# Mutating a minibinder against a ketosteroid isomerase-like protein

The target is a ketosteroid isomerase-like protein from Sphingomonadaceae.

Target sequence: MSTRETLAANKAVVRKYLQAVAGFDLDGIRECLAENVVQHYVAPSYMVDDGQHGAQAIASRDAIVEEIRSCFHDVLYRRGTVTIEIQSIIAEGDHVACRFILDAMTVRANAHYRNFYNFFYRCEAGRVAEYWEYLDTKYADRLLWGKGAE

Starting binder: MAKTKLPNLKMEDEEVGKQLVILAEKAQEFLLKVADTPESKKSAQKIIKSLQEAESLDDLRKIIEQMKEFVKKNRGKARGQLKQLILVLEGLVS

The two are predicted to dock like this:
């Protein structure tokens, strides 16, 4: 597969992954993830035990799929309300950067939530192998996660 | 499967009522996953029974405090998920 074809395939799997997450498509999510995938996520300091702020991760395809099944839908976001709108996607080497908007109703605030995300991915063999989440955390803390450390 | 009295609770916002039931059911699942010793399993079952018997927002607020104490003392699978659920439930009943 040429370099050009690889870059296109890596962007395609990232698109598929995000849409599968939004649509609660667990099989679609599994198809996009390497077995030993690592997700680096953001959590506010009051949710982090043992002084691990800034180092949160979920390791393995099964663990990430279970987190999405059990917590992303129905705890964070009202099921059926999540849309993801990809704004920009670029690829170089085995990495993909994706800027997107997540729009949903949150459970905690019982309110409309529209946030801006930048996820950075590393792909291997046509699958997501590792990724890092970045977003407006102050907005997420107010509407999605909680009241802070207090 | 989810055996709670929360559907009997009258809420002005019907959607909030539905979310409370969903969260109470998931709380039971997460409590069992966090409980990894005989002592923590006994504590989790007590909280689960309280969730099943809860009929008011005040009941839920008391149970939320019990779950907060539980996550401070216990370190099992899904502890992070339970902590997040507690914060969501607290926000929803506040």
């Amino acid at each position: 597969m040429s370099t050009r074809e690889t870059l296109a395939a890596n962007k395609a799997v990232v698109r598929k992954y995000l849409q599968a997450v939004a649509g609660f498509d667990l099989d679609g999510i599994r198809e996009c993830l390497a077995e030993n995938v690592v997700q680096h996520y953001v959590a506010p300091s009051y949710m982090v035990d043992d002084g691990q702020h800034g180092a949160q991760a979920i390791a393995s395809r099964d663990a990430i799929v279970e987190e999405i099944r059990s917590c992303f839908h129905d705890v964070l976001y009202r099921r059926g309300t999540v849309t993801i709108e990809i704004q920009s996607i670029i690829a170089e080497g085995d990495h993909v950067a994706c800027r997107f908007i997540l729009d949903a109703m949150t459970v905690r605030a019982n309110a409309h939530y529209r946030n801006f995300y930048n996820f950075f991915y590393r792909c291997e063999a046509g699958r997501v192998a590792e990724y890092w989440e970045y977003l407006d955390t102050k907005y997420a803390d107010r509407l999605l996660w909680g009241k802070g450390a207090e | 499967m989810a055996k709670t009295k929360l559907p009997n609770l009258k809420m002005e916002d019907e959607e909030v009522g539905k979310q409370l039931v969903i969260l109470a059911e998931k709380a039971q699942e997460f409590l069992l996953k966090v409980a990894d010793t005989p002592e923590s399993k006994k504590s989790a079952q007590k909280i689960i029974k309280s969730l099943q018997e809860a009929e008011s927002l005040d009941d839920l607020r008391k149970i939320i405090e019990q779950m907060k104490e539980f996550v401070k003392k216990n370190r099992g699978k899904a502890r992070g998920q339970l902590k997040q659920l507690i914060l969501v439930l607290e926000g929803l009943v506040s």

Every structure and every effect on binding here is computed, not measured.

## Phe30Asn and Arg75Lys

The template, meaning the best binder so far, begins as the starting sequence. Its Phe30 rests against target Ser70, and its Arg75 grazes target Asp49. Would this candidate outcompete it?

No, it is predicted to lose badly. No reliable pose emerges, perhaps because small, polar asparagine cannot replace the ring's packing.

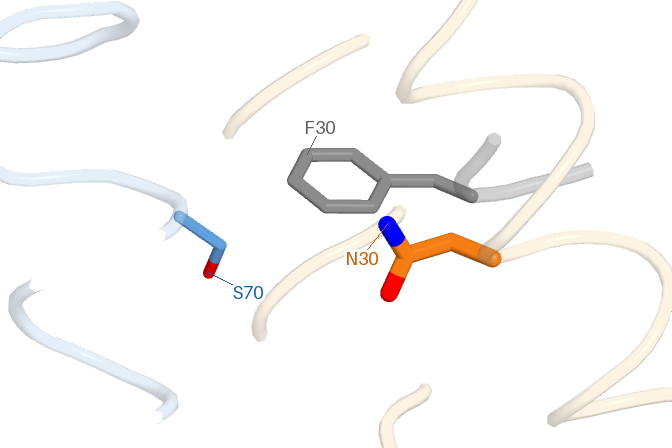
Phe30Asn beside target Ser70, with the old side chain gray, the new one orange and target residues blue. Here and below, any dashes link polar atoms that lie close in one sampled model; a bond that most other predictions lack is treated as absent in the text.

## Val16Gln, Leu23Phe and Lys26Leu

Binder Val16 brushes target Asn110, and Leu23 meets target Val75. Lys26 lies against target Asp74 and Val75 and hydrogen-bonds to the Ser70 backbone. What happens to binding with these mutations?

Predicted binding gets much weaker, leaving the pose uncertain. Leucine cannot make lysine's hydrogen bond, and phenylalanine may crowd target Val75.

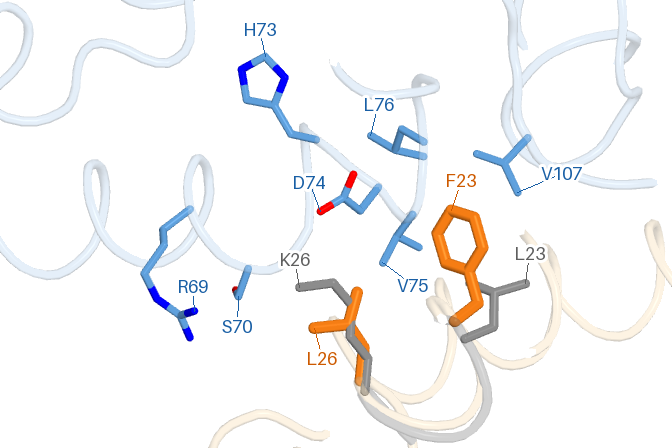
Lys26Leu and Leu23Phe overlaid on the template's pose, near target Ser70, Asp74 and Val75.

## Gln84Pro and Leu92Ala

Binder Gln84 touches target Met47 and Leu76 and hydrogen-bonds to the Trp145 backbone. Leu92 covers target Val107. On a budget for improvements only, does this pair qualify?

It doesn't; computed binding plunges. The binder has no dependable placement. Proline probably disrupts its fourth helix, while alanine offers less hydrophobic surface.

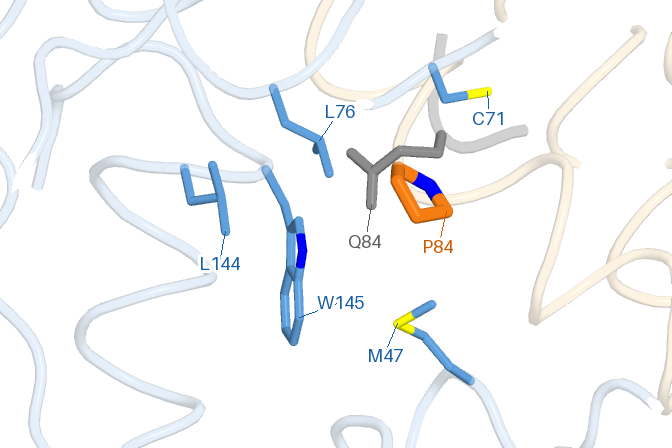
Gln84Pro near target Met47, Leu76 and Trp145.

## Glu15Tyr, Arg79Tyr and Val88Glu

Binder Glu15 and Arg79 form salt bridges with target Arg78 and Asp49, respectively. Val88 nestles against target Val75, Val107 and Arg108. Before we order this candidate, does it hurt binding?

Yes, predicted binding suffers severely, with no clear docking. The tyrosines cannot form salt bridges, and glutamate may bury a charge among valines.

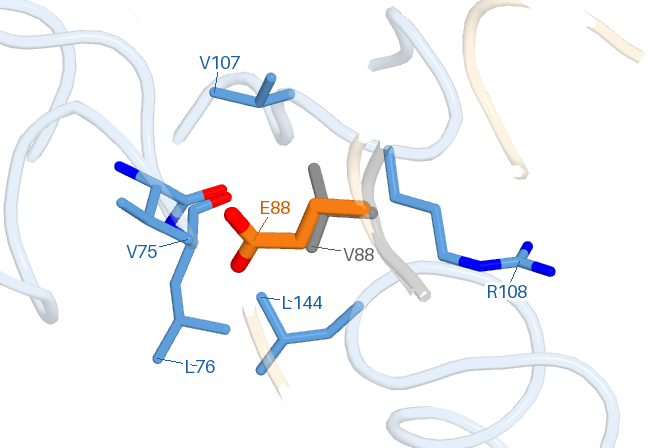
Val88Glu overlaid on the template's pose, near target Val75, Val107 and Arg108.

## Gln84Tyr and Gly91Tyr

Binder Gln84 bonds to the target's Trp145 backbone, while Gly91 only skims target Arg108. If both became tyrosine, would binding suffer?

Yes, it is expected to suffer greatly. The pose is unresolved, possibly because the rings are too bulky here.

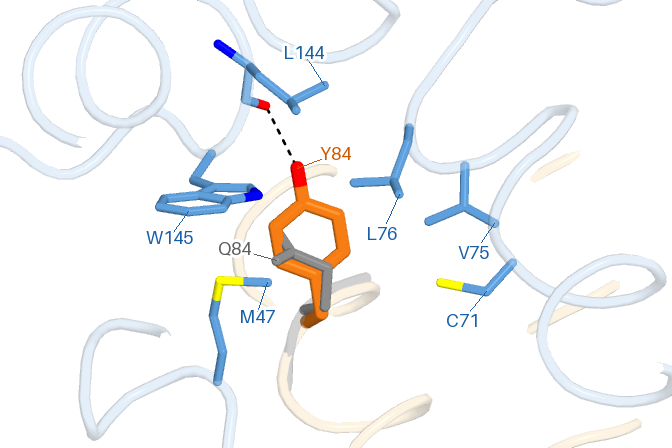
Gln84Tyr near target Met47, Leu76 and Trp145.

## Met11Leu and Gly80Arg

Binder Met11 sits in a loop without lasting target contact. Gly80, in the fourth helix, grazes target Met47. Would this candidate outcompete the template?

Yes, it is predicted to win, and it becomes the template. Arg80 forms a salt bridge with target Glu67 and both leans on and hydrogen-bonds to Tyr41. Leu11 makes no steady contact, so arginine's reach and charge are the likelier explanation.

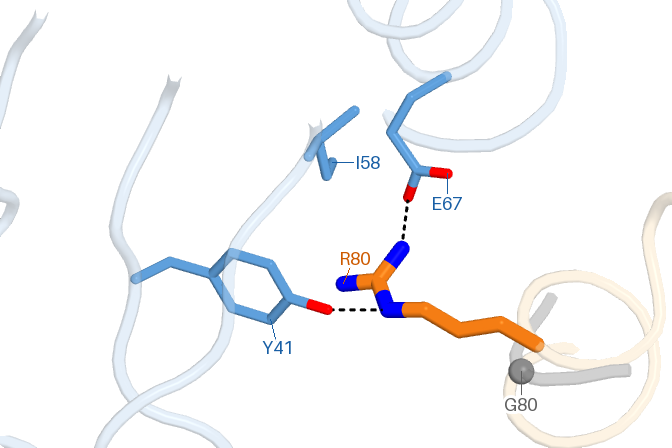
Gly80Arg with target Tyr41, Ile58 and Glu67.

## Phe30Tyr and Val88Thr

Binder Phe30 touches target Ser70, and Val88 touches target Val75, Val107 and Arg108. What happens if each gains a hydroxyl?

Nothing really; predicted binding is roughly unchanged, and the template stays. Both keep their packing, while Tyr30 hydrogen-bonds to target Ser70 and Thr88 to the Val75 backbone. Binder Lys26 loses its bond to Ser70, which may offset these gains.

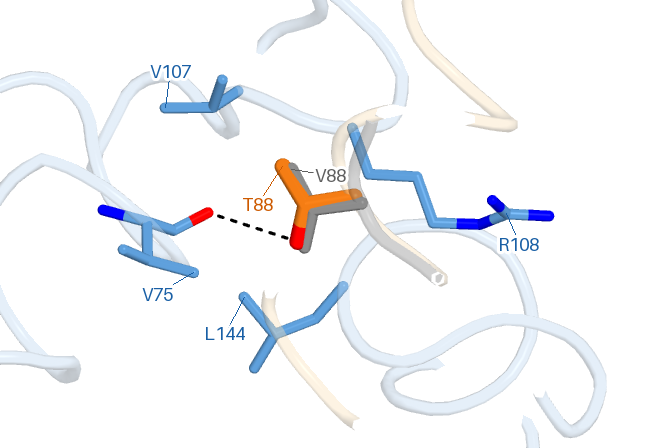
Val88Thr among target Val75, Val107 and Arg108.

## Leu23Ala and Gln81Glu

Binder Leu23 now contacts target Val75 and Val107, and Gln81 hydrogen-bonds to target Glu67. Does this pair earn a place in the budget?

It doesn't; modelled binding falls steeply, with no trustworthy pose. Alanine may leave a hydrophobic gap, and glutamate probably repels target Glu67.

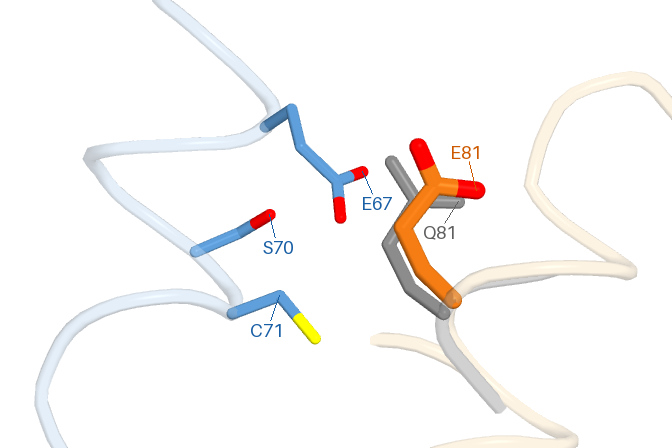
Gln81Glu overlaid on the template's pose, near target Glu67, Ser70 and Cys71.

## Asp13Tyr and Leu23Tyr

Binder Asp13 hydrogen-bonds to target Asn110 from a loop, while Leu23 sits against the target's valines in the first helix. Before these go on the order sheet, do they hurt?

Yes, predicted binding is far worse, and the placement is uncertain. Tyrosine may be too large at 23, though losing Asp13 could also matter.

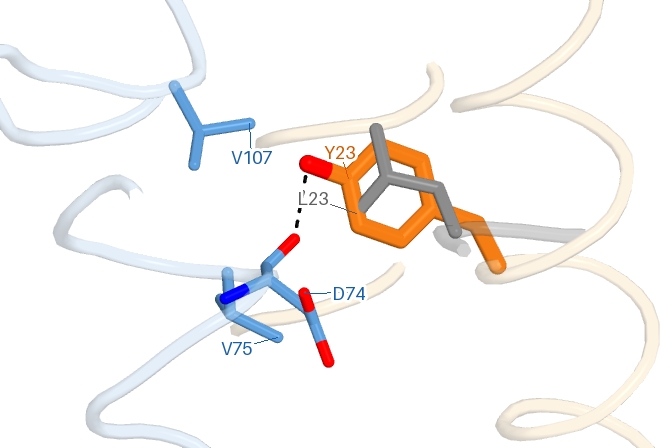
Leu23Tyr near target Asp74, Val75 and Val107.

## Gln19Glu and Phe30His

Binder Gln19 lies against target Val107, and Phe30 against target Ser70. With these mutations, would binding suffer?

Yes, heavily, by prediction. Glu19 forms a salt bridge with target Arg78, but binder Glu15 loses its own, suggesting a mere exchange of partners. His30 only brushes target Ser70 and Cys71, and binder Asp13 lets go of target Asn110.

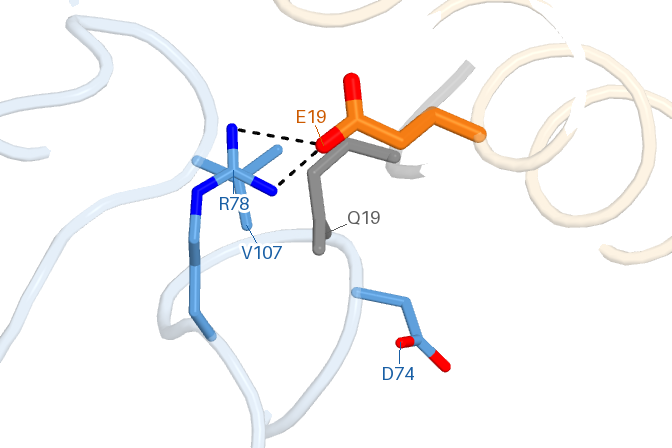
Gln19Glu with target Asp74, Arg78 and Val107.

## Glu29Gly and Arg75Lys

Binder Glu29 pairs with target Arg69, although it lies near the like-charged Glu66. Binder Arg75 now pairs with target Asp49. Would this candidate beat the template?

No, it is expected to lose by a wide margin. Neither new residue holds a steady contact. The lost salt bridges probably matter, and glycine may also loosen the first helix.

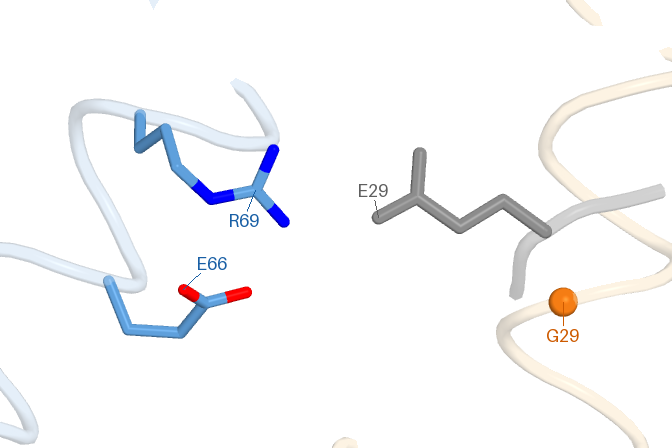
Glu29Gly near target Glu66 and Arg69.

## Asp13Asn and Glu15Lys

Binder Asp13 bonds to target Asn110, and Glu15 forms a salt bridge with target Arg78. What happens if both acids go?

Computed binding gets much weaker. Asn13 loses contact, and Lys15 stays against target Arg78, probably turning attraction into repulsion.

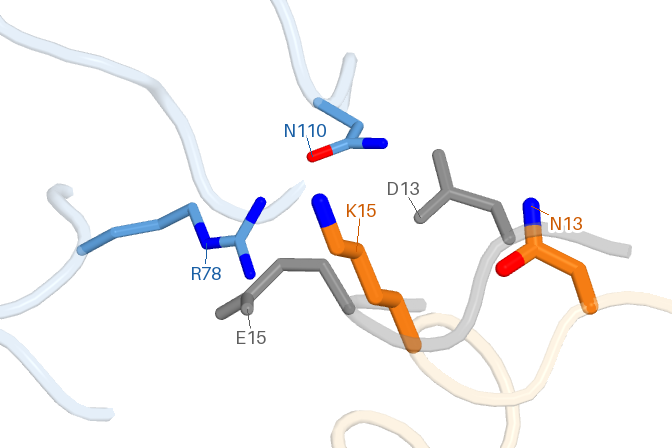
Glu15Lys and Asp13Asn with target Arg78 and Asn110.

## Ile22Leu and Leu23Ile

Binder Ile22 rests on target Asp74, and Leu23 on target Val75 and Val107. Does swapping these isomers qualify as an improvement?

It doesn't; predicted binding drops sharply, and no convincing pose remains. Size and hydrophobicity are unchanged, so side-chain branching may matter.

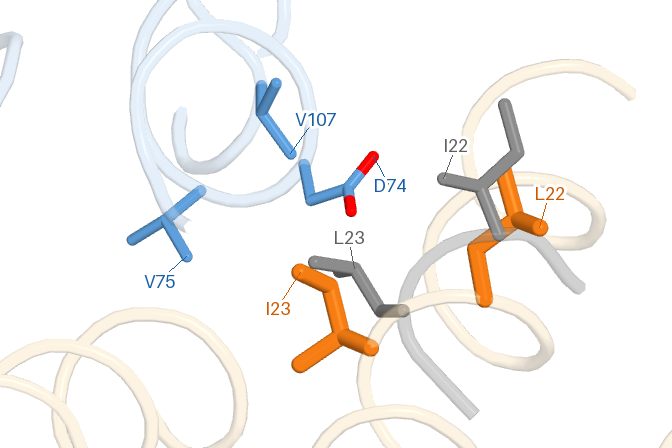
Leu23Ile and Ile22Leu near target Asp74, Val75 and Val107.

## Asp36Thr, Leu87Asn and Val88Ser

Binder Asp36 has no lasting target contact. Leu87 touches target Tyr46 and Met47, and Val88 touches target Val75, Val107 and Arg108. Before we order these mutations, do they hurt binding?

No, they are predicted to help, and all enter the template. Asn87 hydrogen-bonds to target Tyr46, Arg108 and the Trp145 backbone, and Ser88 to the Val75 backbone. Thr36 makes no steady contact. Satisfying the target's polar groups plausibly helps, though no single mutation can be credited.

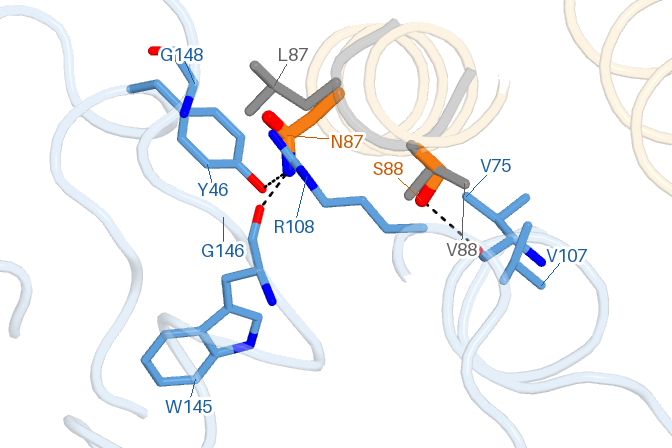
Leu87Asn and Val88Ser with target Tyr46, Val75, Arg108 and Trp145.

## Ile22Leu and Gly91Asn

Binder Ile22 meets target Asp74, and Gly91 skims target Arg108. If these were mutated, would binding suffer?

Yes, modelled binding suffers badly, with no settled pose. Each position has now featured in two steep losses, but these sparse contacts do not explain why.

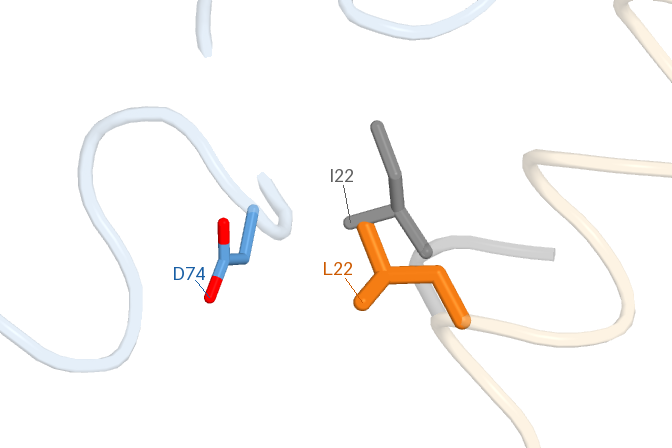
Ile22Leu beside target Asp74.

## Lys26Ala and Ser88Thr

Binder Lys26 lies along target Asp74 and Val75 and bonds to the Ser70 backbone. Ser88 bonds to the target's Val75 backbone. Would this candidate outcompete the template?

No, it is predicted to fall far behind, without a reliable pose. Threonine was tolerated at 88 in an earlier candidate, so losing lysine's long side chain is the likelier cause.

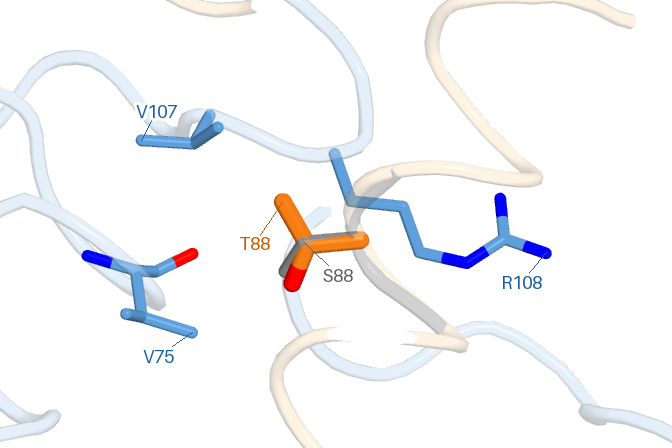
Ser88Thr overlaid on the template's pose, near target Val75, Val107 and Arg108.

## Gln81Trp and Asn87Arg

Binder Gln81 bonds to target Glu67 and touches Cys71. Asn87 bonds to target Tyr46, Arg108 and the Trp145 backbone. What happens with larger side chains here?

Predicted binding improves, making this the template. Trp81 spreads across target Glu66, Glu67, Ser70 and Cys71 while keeping the Glu67 hydrogen bond. Arg87 keeps the bond to target Trp145, lies along Gly146 and Lys147, and forms a salt bridge with Glu150. Together these apparently outweigh lost contacts, including binder Arg80's packing against target Tyr41.

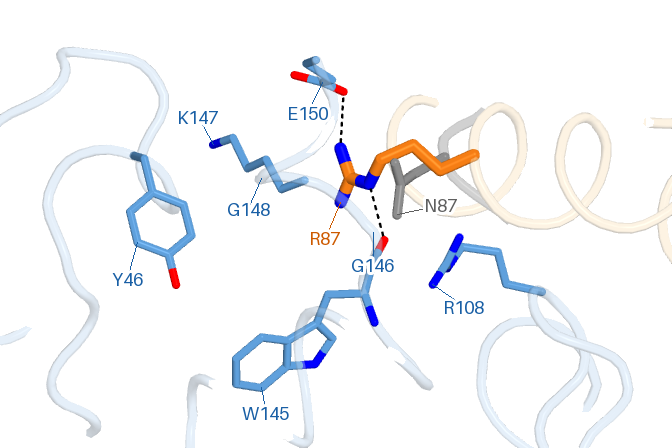
Asn87Arg with target Trp145, Gly146, Lys147 and Glu150.

## Arg87Gln and Leu92Ala

Binder Arg87 pairs with target Glu150, and Leu92 covers target Val107 and Asn110. Is this candidate worth a budget reserved for gains?

It isn't; computed binding falls a long way, and the pose becomes uncertain. Glutamine cannot form the salt bridge, but neutral asparagine served at 87 earlier, so shortening Leu92 may matter as much or more.

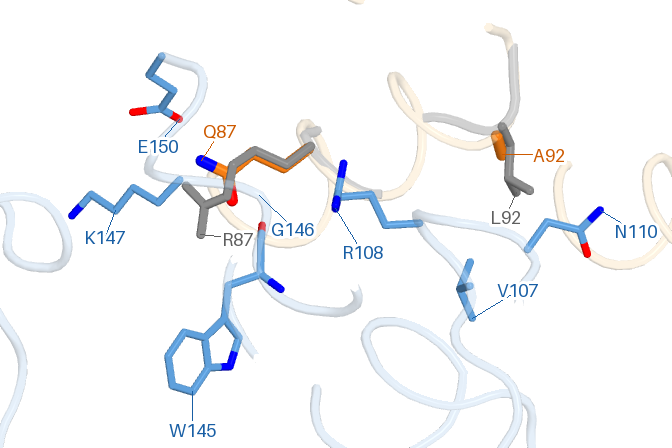
Arg87Gln and Leu92Ala overlaid on the template's pose, near target Val107, Asn110 and Glu150.

## What this target wants from a binder

The best design carries Met11Leu, Asp36Thr, Gly80Arg, Gln81Trp, Leu87Arg and Val88Ser. It is predicted to bind far better than the start, and its interface is modelled with confidence.

Final binder: MAKTKLPNLKLEDEEVGKQLVILAEKAQEFLLKVATTPESKKSAQKIIKSLQEAESLDDLRKIIEQMKEFVKKNRGKARRWLKQLIRSLEGLVS

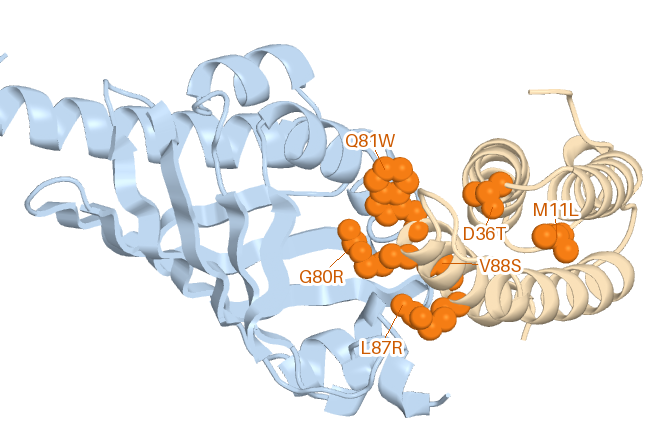
The final complex, with the target pale blue, the binder pale orange and side chains that differ from the start as orange spheres.

The binder's first and fourth helices carry the interface. Because mutations came in groups, preferences at single positions are inferences.

The predictions favor aliphatic cover for target Val75 and Val107, supplied by binder Leu23, Leu85 and Leu92. Near target Ser70, they favor phenylalanine or tyrosine at binder position 30, tryptophan at 81 and lysine at 26. Target backbone groups suit polar partners: binder Gln84 and Arg87 for Trp145, and Ser88 for Val75.

They also favor complementary charges. Binder Glu15 and Glu29 meet target Arg78 and Arg69. Binder Lys33 meets target Glu66, Arg79 and Lys83 meet Asp49, Arg80 meets Glu67, and Arg87 meets Glu150.

The predictions discourage reshaping binder Ile22 or Leu23, shortening Lys26 or Leu92, enlarging Gly91, and putting proline or tyrosine at 84. They likewise disfavor a positive charge at 15, an acid at 81 or 88, and glycine in place of Glu29.